# Substitutions in a minibinder against a bacterial four-helix bundle protein

The target, a bacterial four-helix bundle protein: MNQQQNPKESDWKQFRKMVPGLRERYLEETIPYIQDVLNDKNRTPTQRFWDTYKKMEKTGRILEDCLDGHSRSKMEMYMSLMFRYGLLKDEDLKHFSEELQDNLQRIRGFWER

The starting minibinder, of 84 residues: MPDELTPAELKEAIKELAAYTIEEAERKMREGNISDEEKENLFDRIDFVEDRADRFIADTDDDADAEEMRDVIRDLEAIRRRLQ

The binder's first two helices lie across a hydrophobic target patch of Met77, Tyr78 and Leu81, bordered by Ser73, Asp65, Arg61 and Arg84. Helix 1 also reaches the target's Ile107, Phe110 and Trp111, while the binder's N-terminal loop lies against target Tyr26, Tyr33 and Tyr85.

All structures and binding outcomes here are computed predictions, not measurements. Each mutant is built on the current lead, initially the starting design. Its substitutions arrive together, so their individual effects can only be inferred.

## P2Y/A13L/R52K

Binder Pro2 touches target Tyr26 and Glu29, Ala13 meets target Arg84, and Arg52 pairs with target Asp65. Against the current lead, predicted binding is far weaker.

Tyr2 adds a hydrogen bond to target Glu29, and Lys52 keeps the salt bridge. Leu13 reaches target Leu81, but binder Leu17 and Phe48 lose it, suggesting that the added bulk disturbs the central packing.

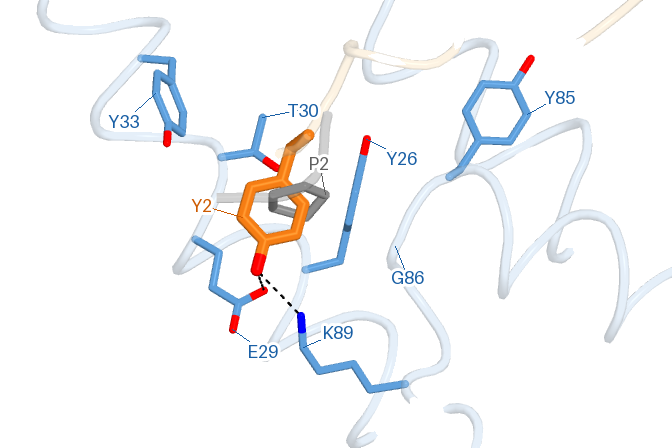
P2Y near target Tyr26, Glu29 and Tyr33, with the old side chain gray, the new one orange and target residues blue. Each close-up shows one of several predicted models, with close polar atoms joined by dashes; the discussion ignores those that don't recur across predictions.

## E9Y/N41Y/R55Y

Binder Glu9 grazes target Arg84, Asn41 rests on target Ser73, and Arg55 pairs with target Asp65 near Arg61. This mutant is expected to be much less able to bind.

No reliable complex emerges. Tyrosine cannot replace the Arg55 salt bridge, and three new rings may crowd the interface.

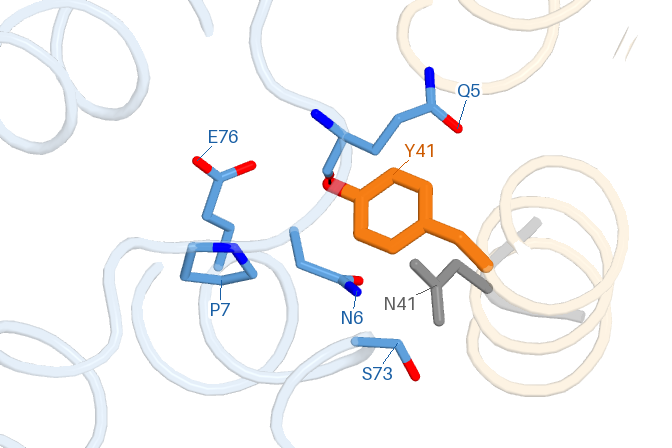
N41Y beside target Asn6, Ser73 and Glu76.

## M1V/P2W/Y20F

In the binder's loop, Met1 contacts target Tyr33 and Pro2 target Tyr26 and Glu29; on helix 1, Tyr20 meets target Ile107. The substitutions leave a far weaker predicted binder.

Trp2 takes over target Tyr33 as Val1 disengages, and Phe20 adds target Arg106 and Phe110. Salt bridges from binder Glu4 to target Lys55 and binder Arg52 to target Asp65 disappear, perhaps outweighing the new packing.

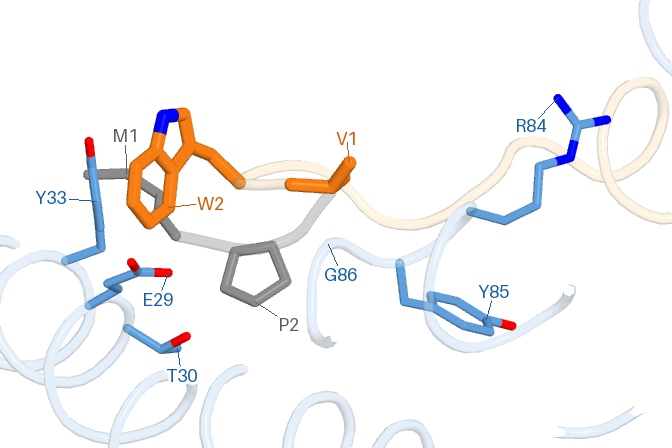
M1V/P2W near target Glu29 and Tyr33, with the old binder laid onto the new pose.

## L5T/E23G/E24N

Binder Leu5 lies against target Arg84 and Tyr85, Glu23 touches target Phe110, and Glu24 sits near the like-charged target Glu76. Predicted binding falls below that of the current lead.

Thr5 keeps target Tyr85 and hydrogen-bonds to the Arg84 backbone, but Gly23 loses its contact and binder Arg52 its salt bridge. These losses may exceed any benefit of neutralizing Glu24.

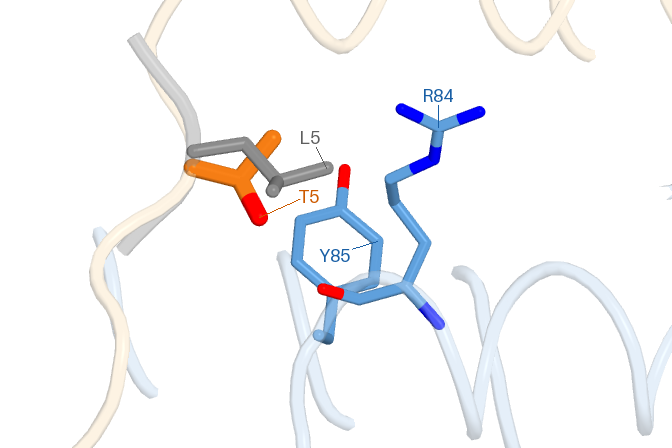
L5T beside target Arg84 and Tyr85.

## K15I/E16V/R27S

On binder helix 1, Lys15 brushes target Trp111, Glu16 touches it and pairs with target Arg84, and Arg27 faces the like-charged target Arg106. The mutant is predicted to be less able to bind.

Val16 meets target Phe110 and Trp111, while Ile15 and Ser27 make no lasting contact. Binder Glu12 now pairs with target Arg84, apparently without making up for Glu16.

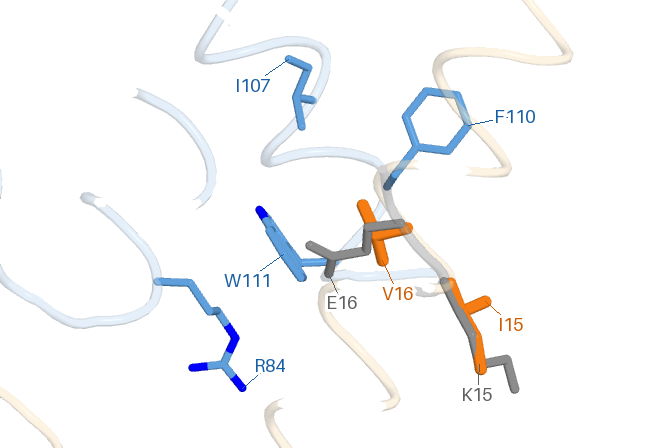
K15I/E16V near target Arg84, Phe110 and Trp111.

## E16R/E23A/D44E

Binder Glu16 pairs with target Arg84, Glu23 rests on target Phe110, and Asp44 hydrogen-bonds to target Ser73. These changes leave a much weaker binder in the prediction.

The model finds no dependable arrangement. Arg16 would turn attraction to target Arg84 into repulsion, and the longer Glu44 might misplace its hydrogen bond.

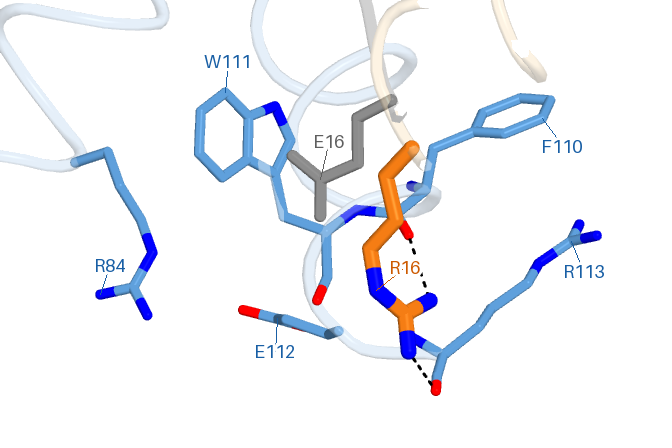
E16R near target Arg84 and Trp111.

## M1I/P2K/L17T

Binder Met1 and Pro2 contact the target around Tyr26 and Tyr33, while Leu17 covers target Met77 and Leu81. Relative to the current lead, computed binding is far weaker.

The binder cannot be placed with confidence. Threonine, smaller and more polar than leucine, probably covers the hydrophobic patch poorly.

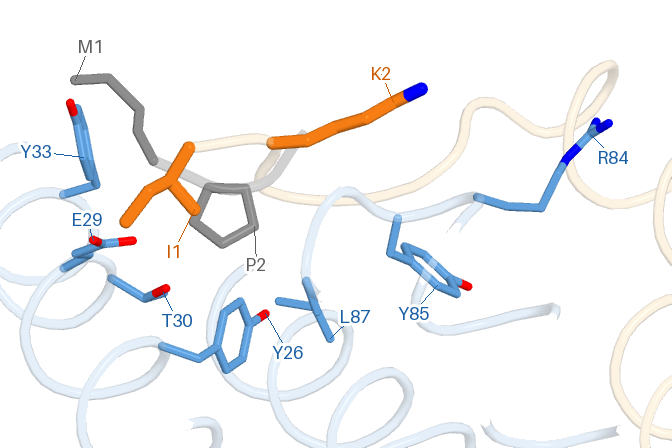
M1I/P2K near target Tyr26 and Tyr33, with the mutant laid onto the earlier design's pose.

## E9R/F48I/D59S

Binder Glu9 skims target Arg84, Phe48 fits among target Lys74, Met77, Tyr78 and Leu81, and Asp59 pairs with target Arg61. The mutant is expected to bind far less well.

No trustworthy pose results. Losing a central ring and a salt bridge, while adding positive charge near target Arg84, could each contribute.

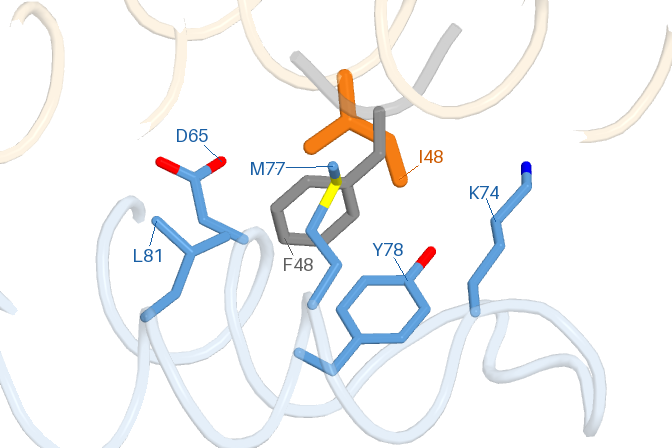
F48I among target Lys74, Met77, Tyr78 and Leu81.

## E9K/Y20D/E38K

Binder Glu9 just reaches target Arg84, Tyr20 lies on target Ile107, and Glu38 has no regular partner. The result is a far weaker predicted binder.

The complex is again uncertain. Asp20 would put a charge against a hydrophobic surface, and Lys9 might be repelled by target Arg84.

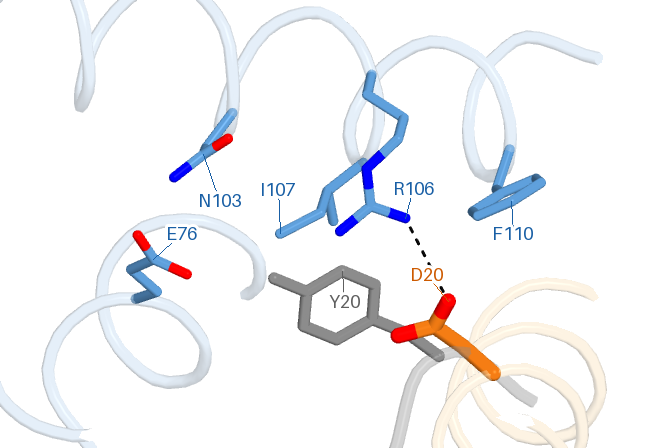
Y20D near target Ile107 and Phe110.

## L5D/Y20F/R45E

Binder Leu5 contacts target Arg84 and Tyr85, and Tyr20 target Ile107. Binder Arg45 engages the target through the Ser73 backbone, Glu76 and Met77. Compared with the current lead, modelled binding is weaker.

The pose shifts, and binder Pro2 and Asp5 lose their partners. Phe20 adds target Phe110, but Glu45 retains only target Met77. Charge probably suits position 5 poorly, and Glu45 may repel target Glu76.

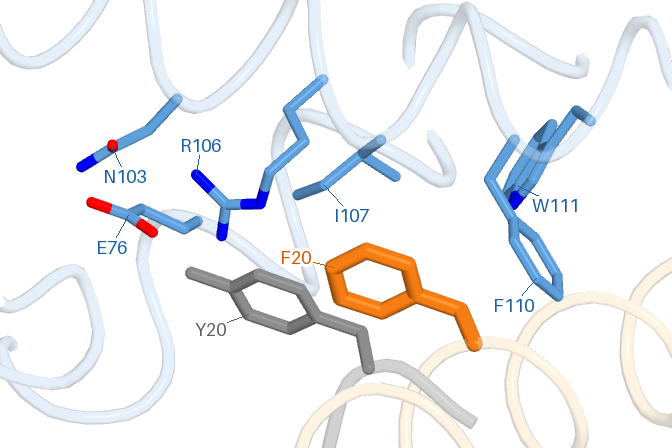
Y20F beside target Ile107 and Phe110.

## M1F/K15E/A19G

Binder Met1 rests on target Tyr33, while Lys15 and Ala19 graze target Trp111 and Phe110, respectively. This mutant is predicted to be better able to bind, and becomes the current lead.

Phe1 lies against target Tyr33 and adds a hydrogen bond from its backbone. Glu15 settles on target Trp111, and binder Glu12 pairs with target Arg84, although Glu4 loses target Lys55. Ring-to-ring packing may anchor the loop.

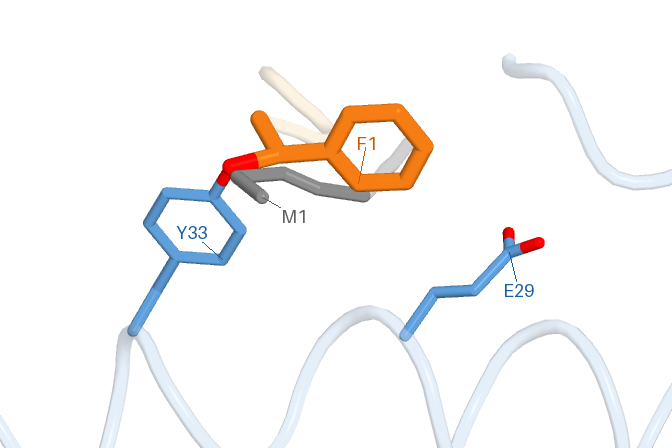
M1F beside target Glu29 and Tyr33.

## F1L/E16V/E37L

Binder Phe1 engages target Tyr33, Glu16 contacts target Arg84 and Trp111, and Glu37 brushes target Gln4. The substitutions leave a weaker binder by prediction.

Leu1 still touches target Tyr33, without the hydrogen bond, and Leu37 finds no partner. Val16 again trades a salt bridge for contact with target Phe110, seemingly a poor exchange.

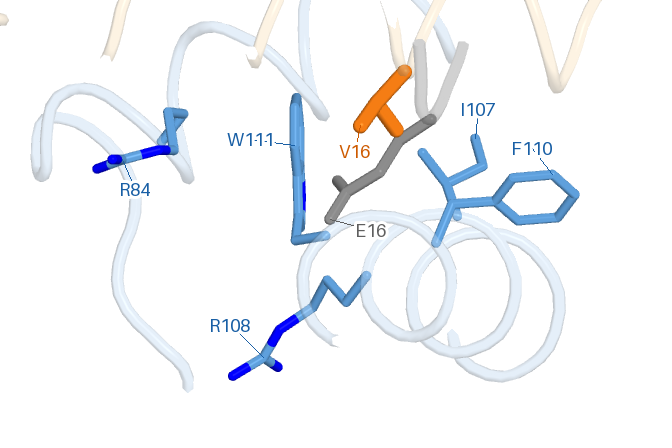
E16V near target Arg84, Phe110 and Trp111.

## D3G/E24V/R45W

Binder Asp3 skims target Tyr85, Glu24 has no consistent contact, and Arg45 engages target Ser73, Glu76 and Met77. Predicted binding is stronger than that of the current lead, which this mutant replaces.

Trp45 gives up the salt bridge but keeps the hydrogen bond to target Ser73 and the packing on Met77, which a broad ring may cover well. Gly3 and Val24 touch the target only lightly. Binder Phe1 gains target Ile34 and Glu4 regains target Lys55, so the loop may also contribute.

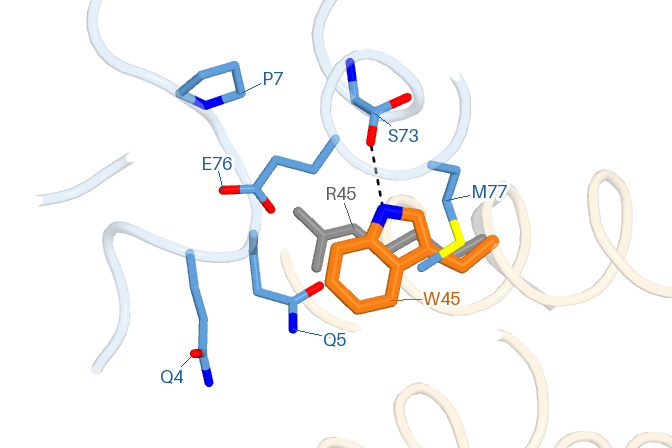
R45W beside target Ser73, Glu76 and Met77.

## Y20F/N41Y/W45N

Binder Tyr20 now covers target Ile107 and Phe110, Asn41 grazes target Gln5, Asn6 and Ser73, and Trp45 contacts target Ser73 and Met77. The mutant is expected to be less able to bind.

Phe20 keeps its partners, and Tyr41 gains packing and a hydrogen bond to target Glu76. Asn45, however, loses the bond to the target Ser73 backbone. As with Glu45, the side chain may be too short.

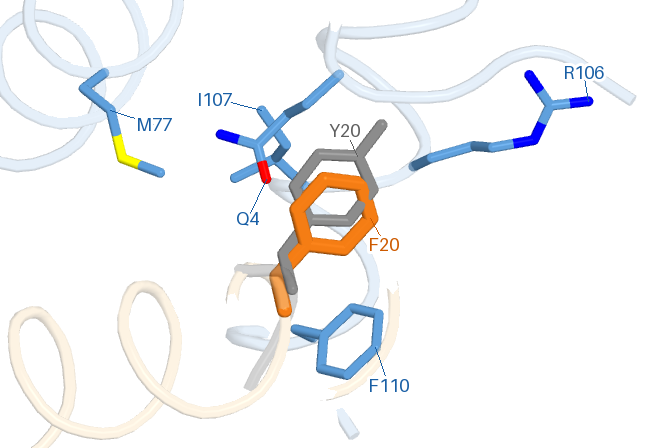
Y20F near target Gln4, Ile107 and Phe110.

## E16K/E38R/F48Y

Binder Glu16 pairs with target Arg84, Glu38 brushes the target's N-terminus, and Phe48 occupies the central patch. These changes leave a weaker modelled binder.

Lys16 hydrogen-bonds to the backbone of target Arg113, but both salt bridges to target Arg84 vanish. Arg38 remains peripheral, and Tyr48 loses target Leu81. Charge reversal and a hydroxyl in a hydrophobic site are both plausible costs.

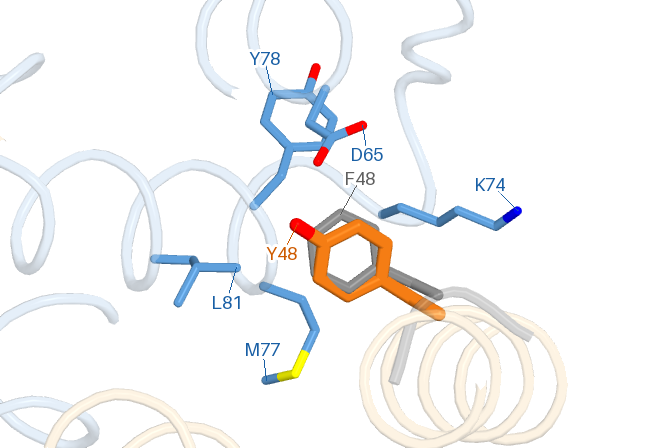
F48Y among target Met77, Tyr78 and Leu81.

## P2A/E12R/E15Q

Binder Pro2 touches target Glu29 and Tyr33, Glu12 pairs with target Arg84, and Glu15 grazes target Arg113. Against the current lead, computed binding is stronger, and the substitutions are kept.

Ala2 and Gln15 make no steady contact, while Arg12 lies on target Trp111. The binder's Gly3 backbone gains a hydrogen bond to target Tyr26, perhaps because alanine frees the loop. Several contacts are lost, however, so the gain is only partly explained.

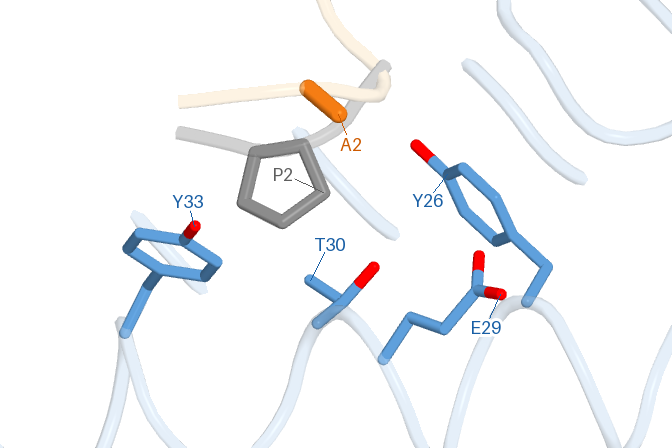
P2A near target Tyr26, Glu29 and Tyr33.

## L17M/S35T/R52F

Binder Leu17 rests on target Met77, Ser35 lies in a loop without target contact, and Arg52 hydrogen-bonds to the target Asp65 backbone. This mutant is predicted to be far less able to bind, so the current lead stands.

Met17 keeps target Met77, and Thr35 stays unengaged. Phe52 meets target Asp65 and Leu81 but cannot donate the hydrogen bond. That loss may matter, though the contacts hardly explain so large a drop.

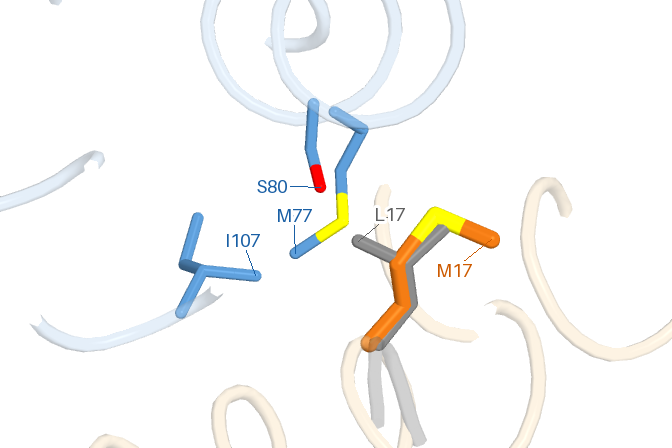
L17M beside target Met77, Ser80 and Ile107.

## The final design

The best design carries M1F/P2A/D3G/E12R/K15Q/A19G/E24V/R45W. It has a confidently modelled interface and is predicted to bind far better than the starting design.

Its sequence: FAGELTPAELKRAIQELAGYTIEVAERKMREGNISDEEKENLFDWIDFVEDRADRFIADTDDDADAEEMRDVIRDLEAIRRRLQ

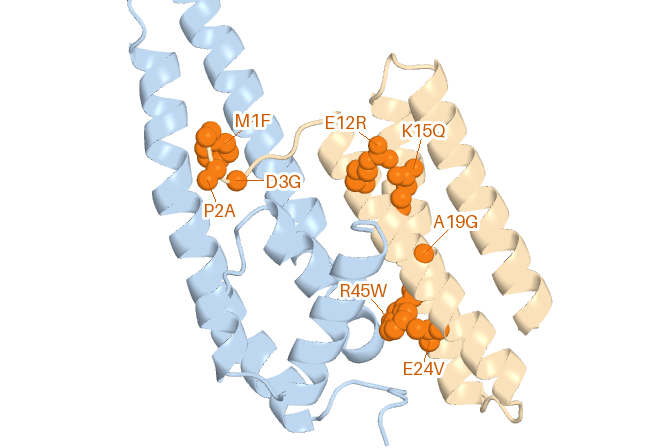
The final complex, with the target pale blue, the binder pale orange and side chains that differ from the start as orange spheres.

## What this target wants from a binder

The predictions favor hydrophobic cover for target Met77 and Tyr78, supplied by binder Leu17, Trp45 and Phe48, with Tyr20 on target Ile107 and Phe110. In the binder's loop, they favor an aromatic residue at position 1 against target Tyr33, small residues at 2 and 3, and leucine at 5 against target Tyr85.

Around this core, they favor complementary polar groups: binder Glu16 with target Arg84, Glu4 with target Lys55 and Lys58, Asp44 with target Ser73, Arg52 and Arg55 with target Asp65, and Asp59 with target Arg61.

They disfavor mutants that replace binder Glu16, Phe48 or Arg52, put bulky residues at position 2, or put short polar residues at 5, 17, 20 or 45. Since no substitution is tested alone, these preferences remain inferences.